# Shaping an antibody against a Fis family transcriptional regulator

Our target was a Fis family transcriptional regulator from Alteromonadales: MRKTDKKLDNNIRKILNEVCETALSQVEGFIWLTHQVSYDNFPETLYIMCAFEFNNDLDEAKRLKKDKLISDLICKKLAHINIKIKADKQVGFDTQQNCDSQNNGNWLQRLKLKR

Our starting binder was this antibody Fv: VH: DVQLQESGPSLVKPSQTLSLTCSVTGDSVNSSSYSWIRKFPGNRLEYMGYVFLFEFVVYNPSLKSRISITRDTSKNQYYLDLNSVTTEDTATYYCANENKGYWGQGTLVTVSA VL: DIVLTQSPATLSVTPGNSVSLSCRASQSISFRLHWYQQKSHESPRLLIKFISQLHSGIPSRFSGSGSGTDFTLSINSVETEDFGMYFCQQTRKMPQTFGGGTKLEIK

The two are predicted to dock like this:
């Protein structure tokens, strides 16, 4: 990873941690988010995955448009550092319940399969 | 079989940084969330924060200005740093994997001049 | 922060009798209430997750109930190994908080 890619990645992580803190305070059942990226084809390879604890939490969040609240906030904050993403393709949602049942709770394994 | 073990100094002077290590066996420290919790004299428990995938962290807001939680996946360890300690930080410190219900044995840290 | 109030602070019981321990939240915590036991010189032990889900290896004499703001841990036919501290914890909102504890002691 180049030095400029490391700086960019650190800036993205800082922004996404702010989104995570906001989502934890405002969105029932949200637990964390993370990102995946290849800087060889940036920003199209940037993918943000938002995790909820239970499937019902995610279903209710979608019904209340809280998933859109999170994705809009991600897009807005990234735009402030001149990173433009398409939320419908680059922001995803998943649950700990499914990770537990399908991957024995191993998120590293699950995230590799979601690409 | 998951085991967590705290290590670090038992005595820290006021204004210094308290630094603790949690060593994890039987699970990968980067596959789930790991937390720090402390118990004050008088049996009051306080959740301090946790670290999750790719070094994302969540802190108790009351500690956010002086707490840092990090991890080293090659050693399968995670760490607590608490800056600018006072005698009110005297407590037993636990590392934990809450999702799986595993806790370390705890380590008493006394902050005294 | 969400305050969890546990009552009574101390509960004396003769082994073989049953008890109920109360945990009340300052605001709704939905179903995100958990119970821990802590004996002297030991780490906390998870008993129950999400109000009523008994953790693996915990005896069936332990049970939990409640909703919203009012929660109860019940121990049917208390055994001598059950004496110690009991804490409730909420995980609905950060920071996660614990109750002040109930000490269960021999009468």

I'll mark heavy-chain residues with H: and light-chain residues with L:, numbering each chain sequentially. Anything without a prefix belongs to the target. Every structure and binding change here was computed, and none was measured.

Let's walk across the site. A helix presented R13, L16, N17, C20, E21 and L24, beside a strand running from I31 to H35. The second heavy-chain loop, CDR-H2, lay across both and reached W107 and L108, while H:K64 paired with E21. The light chain faced an acidic patch of E28, E53 and D57, next to the target's F54.

## The acidic patch and the heavy-chain loops

The first variant combined H:N99H and L:R32Y. Should the binder carry both, the prediction went, its affinity would fall. In CDR-H3, the asparagine had only grazed Q96 and D100, whereas histidine hydrogen-bonded to Q96 and rested against it. But L:R32 had formed salt bridges with E28, E53 and D57, and tyrosine offered just packing and a backbone hydrogen bond at G29. L:R92 also lost its bridge to E28. Removing a positive charge from among those acids probably outweighed any gain.

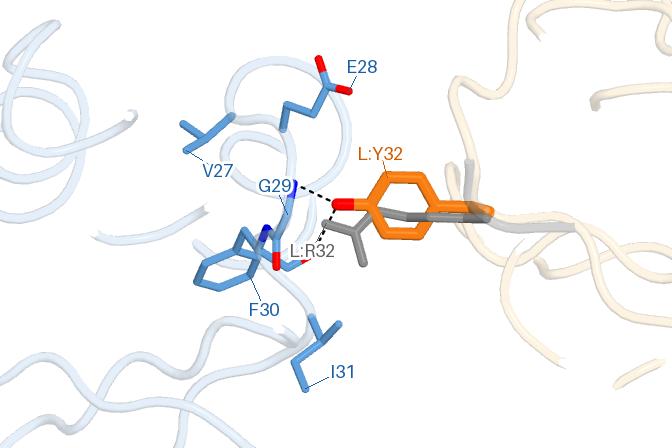
L:R32Y near E28, G29 and F30, with the old binder laid onto the new pose, the old side chain gray, the new one orange and target residues blue. These views use one predicted model apiece and draw its polar contacts as dashes; the text counts only contacts that most of the models share.

Due to L:R92Y, in CDR-L3, the modelled interaction was undermined. Tyrosine still lay against E28 but could not form arginine's salt bridge, and L:R32 lost its own bridge to E28. Heavy-chain packing shifted too, though the simplest reading is that this patch preferred a positive neighbor. The starting design stayed.

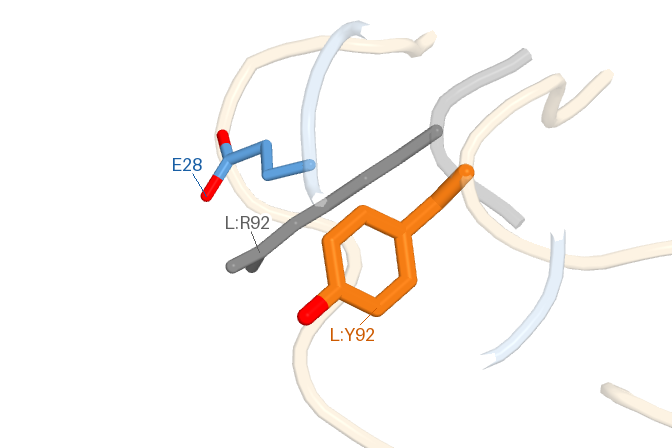
L:R92Y beside the target's E28.

H:N99H alone appeared to improve predicted binding. Histidine turned asparagine's glancing contacts into hydrogen bonds with Q96 and D100, plausibly because its ring carried polar atoms farther out. The H:L53 backbone also gained a bond to T34, although L:R32 lost its bridge to E53. This became the best design so far, and it pointed to L:R32Y as the liability in the first variant.

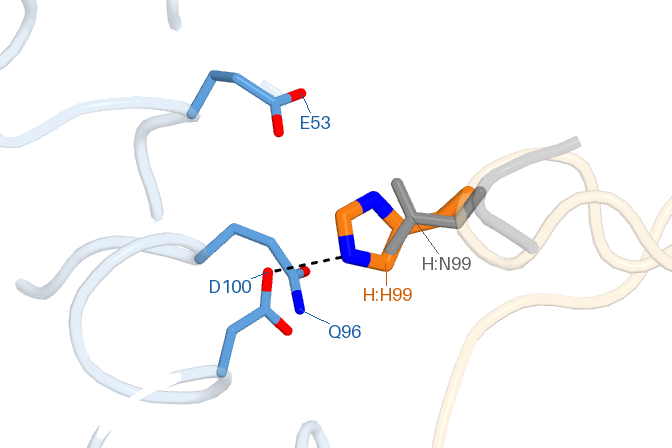
H:N99H with the target's E53, Q96 and D100.

That design was then changed by H:F54S, in CDR-H2, with no net effect on computed binding. Phenylalanine had leaned on T34 and L108, while serine hydrogen-bonded to T34, and the backbone bond from H:L53 disappeared. A polar contact may have roughly repaid the losses. The substitution was not kept.

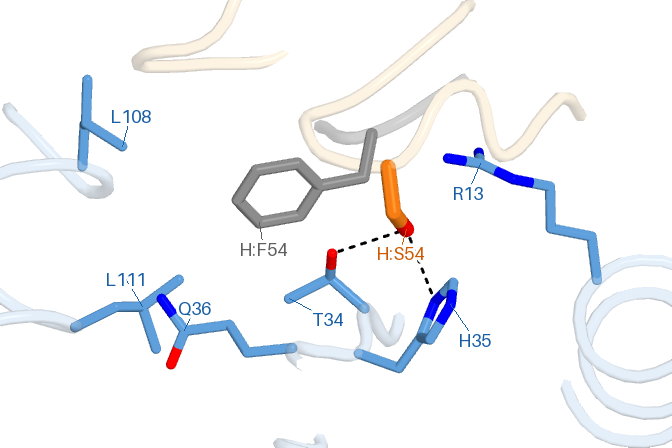
H:F54S among the target's T34, H35, Q36 and L108.

Should the binder carry L:S30Y and L:F31L, both in CDR-L1, its affinity was expected to fall. Tyrosine settled against E28, which serine had hardly reached, but leucine lost the contact that L:F31 had made with the target's F54. The cost could have come from separating those aromatic rings or from adding bulk beside E28, and this variant could not tell us which.

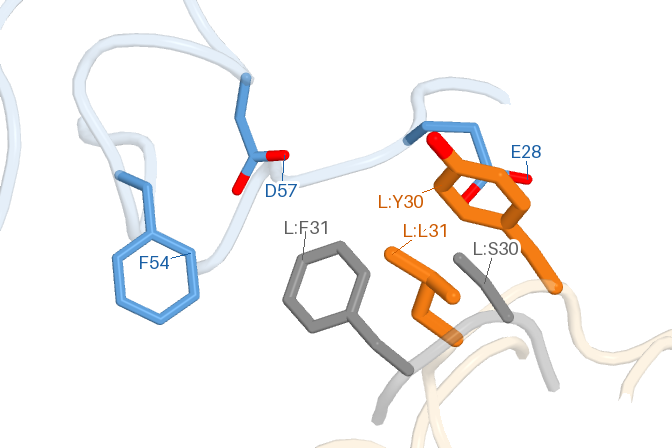
L:S30Y and L:F31L with the target's E28, F54 and D57.

With H:N30S, H:F54S and L:M94F together, the predicted interaction was undisturbed. Heavy position 30 only brushed L108, before and after. This time H:S54 found no lasting partner to replace the ring's packing, and H:L53 again lost its bond to T34. L:F94 just reached L24, where methionine had made no stable contact. The trio was set aside, but it again suggested that the ring of H:F54 was dispensable.

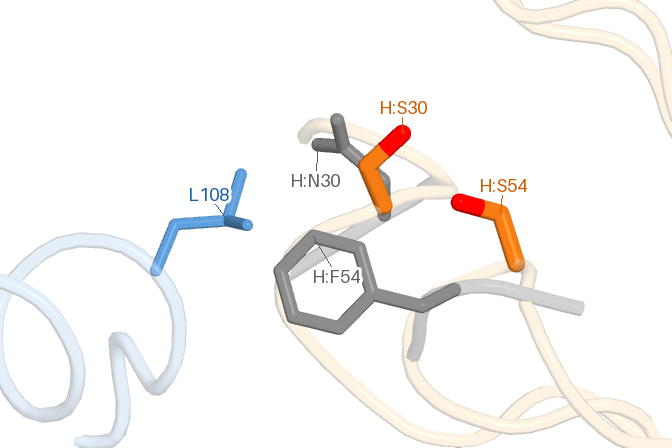
H:F54S and H:N30S near the target's L108, with the old binder laid onto the new pose.

L:R32H with L:F50W appeared to impair modelled binding severely. In CDR-L2, tryptophan kept phenylalanine's packing against the target's E53 and F54 and added a hydrogen bond to E53. Histidine, however, is shorter than arginine and mostly uncharged, and the salt bridges to E28 and D57 vanished. L:R92 also stopped resting against E28. Losing L:R32 is the likelier cause, given the first variant, although the bulkier tryptophan may have contributed.

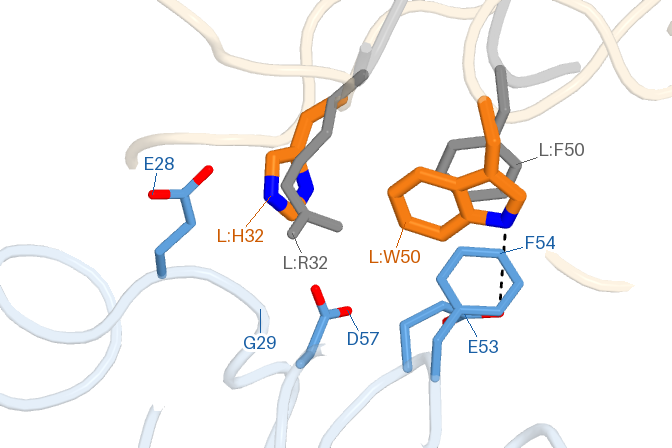
L:R32H and L:F50W with the target's E28, G29, E53, F54 and D57.

## The strand, the helix and E28

The binder was next changed by H:Y50L and H:F56N, and what followed was an enhancement of predicted binding. Leucine gave up tyrosine's hydrogen bond to the I31 backbone and made no steady contact. H:F56 had spread across R13, L16, N17 and the strand from L33 to H35. Asparagine instead hydrogen-bonded to T34 and H35, including the H35 backbone, while H:F54 gained packing against H35. Satisfying the strand's polar groups may have paid for the losses, but neither substitution was tested alone. Both entered the best design so far.

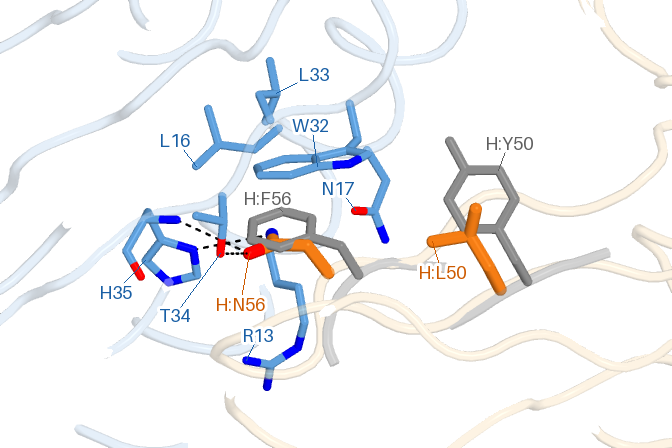
H:F56N and H:Y50L with the target's R13, L16, N17 and W32 through H35.

Should the binder also carry H:L53D and H:F54H, its affinity was predicted to drop. Aspartate preserved the backbone bond to T34 but lost leucine's packing against T34, W107 and L108. Histidine stayed against H35 and bonded to its backbone, while contacts with R13 and Q36 were lost. A carboxylate is a poor partner for tryptophan and leucine, so I suspect the aspartate, though the pair leaves that open.

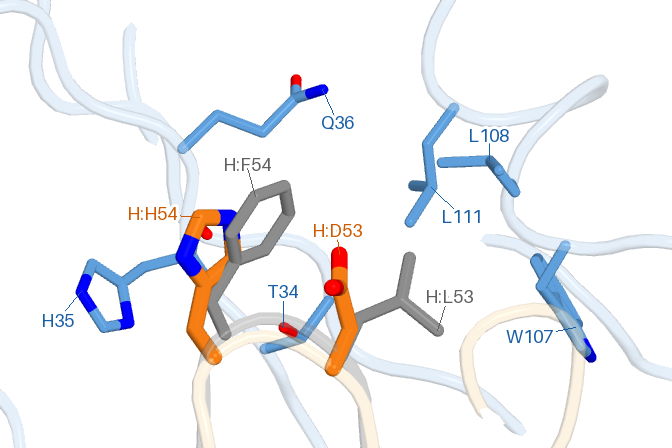
H:L53D and H:F54H with the target's T34, H35, Q36, W107 and L108.

After L:R92K, the computed interaction was essentially undisturbed. Lysine lay against E28 without arginine's salt bridge, and L:S30 picked up a hydrogen bond to E28. Remember that tyrosine had also lost this bridge, and had fared worse. Perhaps a nearby positive charge was enough, or perhaps what mattered was that L:R32 kept its bridge this time. Arginine stayed.

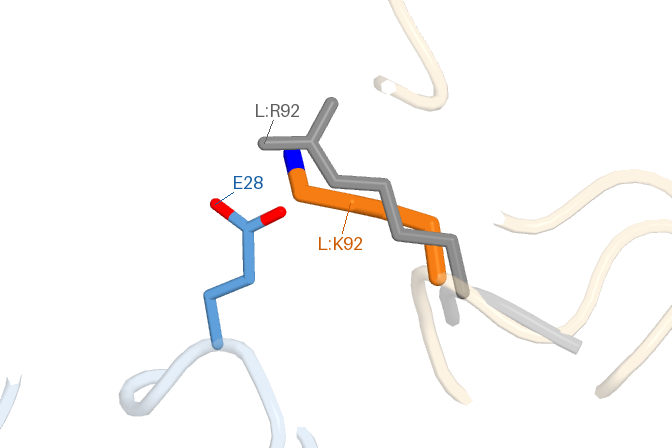
L:R92K beside the target's E28.

H:L50Y with H:V57T appeared to improve binding in the model. The returning tyrosine recovered its bond to the I31 backbone and leaned on W32. Threonine, similar in shape to valine but bearing a hydroxyl, kept the backbone bond to N17 and added a side-chain bond. H:S33 and H:F52 gained packing along the strand, and H:N30 against L108, although H:N56 let go of T34. Both substitutions were carried forward. In hindsight, the earlier gain may have come despite the loss of H:Y50.

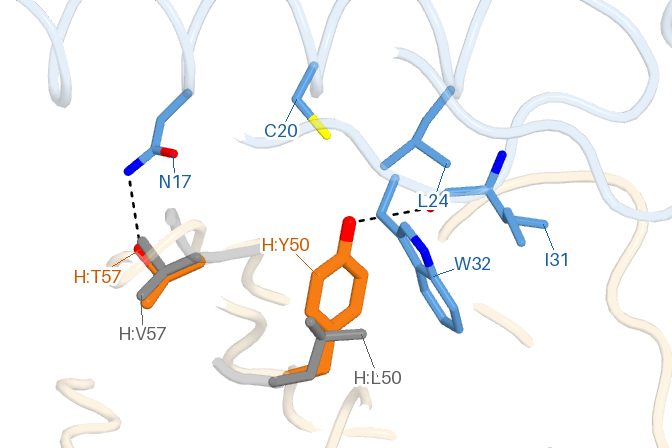
H:L50Y and H:V57T with the target's N17, C20, L24, I31 and W32.

The binder was then changed by H:S31Y, H:F54S and L:R92K, and no net effect on predicted binding followed. Tyrosine kept serine's contact with N106 and its backbone-to-backbone bond with W107, and also reached L108. H:S54 exchanged packing against Q36 for hydrogen bonds to R13, T34 and H35. Lysine again lost the E28 salt bridge as L:S30 gained a bond there. The added contacts do not explain the flat result, and the variant was not kept.

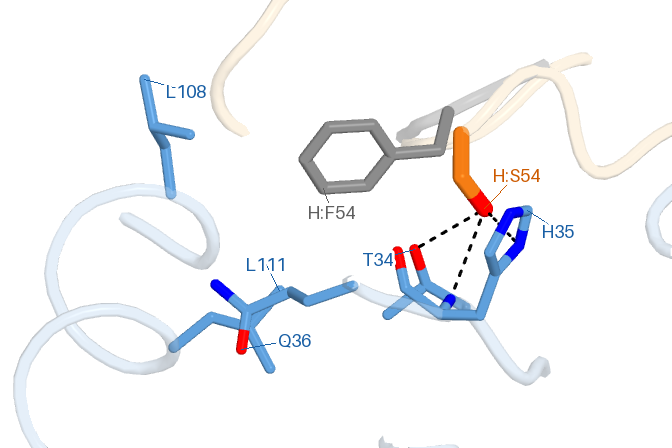
H:F54S with the target's T34, H35, Q36, L108 and L111.

## The nonpolar surfaces

Should the binder carry H:F54S, H:N56I and L:M94F, its affinity was expected to rise. H:N56 had been bonding to N17 and touching L33, and isoleucine now nestled against L16, C20 and L33, a nonpolar surface shared by helix and strand. Serine replaced the ring lying against H35 and Q36 with hydrogen bonds to T34 and H35. L:F94 rested on L24, which methionine had only skimmed, while H:N30 lost its packing against L108.

The serine and phenylalanine had both appeared in neutral variants, which makes isoleucine a tempting explanation. Their surroundings had changed since, however, so the credit belongs to the group. This became the best design so far.

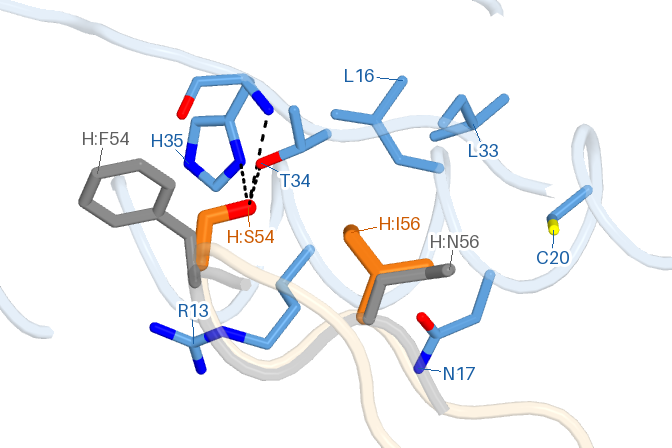
H:F54S and H:N56I with the target's L16, N17, C20, L33, T34 and H35.

With L:F31V, the modelled interaction was undisturbed. Valine lost phenylalanine's contact with the target's F54, so that aromatic pairing apparently contributed little. This shifts suspicion toward L:S30Y in the earlier CDR-L1 pair, although leucine and valine need not behave alike. Phenylalanine was retained.

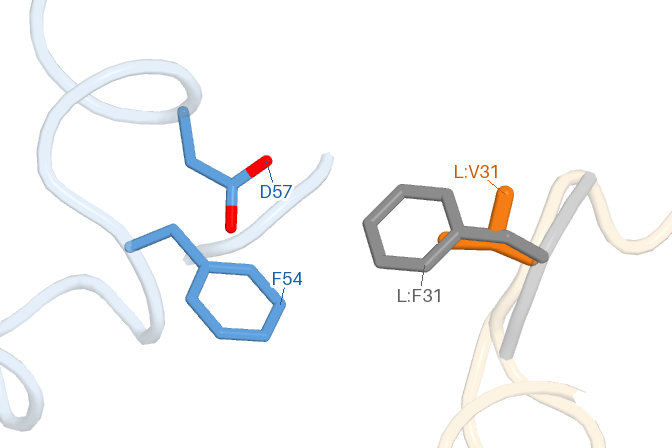
L:F31V near the target's F54 and D57.

H:L53M appeared to have no effect on predicted binding. Methionine kept leucine's backbone bond to T34 and its packing against T34, W107 and L108, and it extended to L111. Elsewhere, H:H99 gained packing against D100 and H:E55 lost it against R13. Either nonpolar side chain seemed to suit this surface, and leucine stayed.

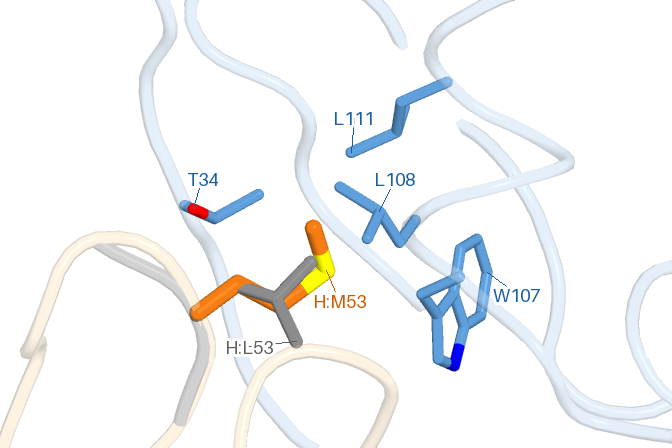
H:L53M with the target's T34, W107, L108 and L111.

## The whole interface

The best design overall differed from the start by H:F54S, H:F56I, H:V57T, H:N99H and L:M94F. It was predicted to bind far better than the starting design, and its interface was modelled with confidence.

Here is its sequence: VH: DVQLQESGPSLVKPSQTLSLTCSVTGDSVNSSSYSWIRKFPGNRLEYMGYVFLSEITVYNPSLKSRISITRDTSKNQYYLDLNSVTTEDTATYYCANEHKGYWGQGTLVTVSA VL: DIVLTQSPATLSVTPGNSVSLSCRASQSISFRLHWYQQKSHESPRLLIKFISQLHSGIPSRFSGSGSGTDFTLSINSVETEDFGMYFCQQTRKFPQTFGGGTKLEIK

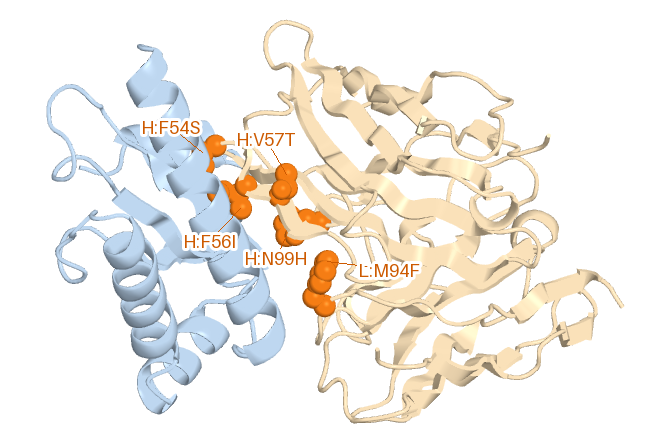
The whole final complex, with the target pale blue, the binder pale orange and the side chains that differ from the start as orange spheres.

So what did this target want? The predictions favored a CDR-H2 that matched the helix and strand piece by piece. That meant aromatic H:Y50 and H:F52 at W32, leucine or methionine at heavy position 53 against W107 and L108, and nonpolar H:I56, H:V58 and the light chain's L:F94 along L16, C20 and L24. Between these, the small hydroxyl side chains of H:S54 and H:T57 bonded to T34, H35 and N17, though both earned their places only alongside other substitutions.

Beyond that loop, the predictions favored H:H99 at Q96 and D100, L:R32 at the acidic patch, and arginine or lysine at light position 92. They argued against uncharged rings in place of either arginine and, less certainly, against an acid at heavy position 53 or bulk at light position 30.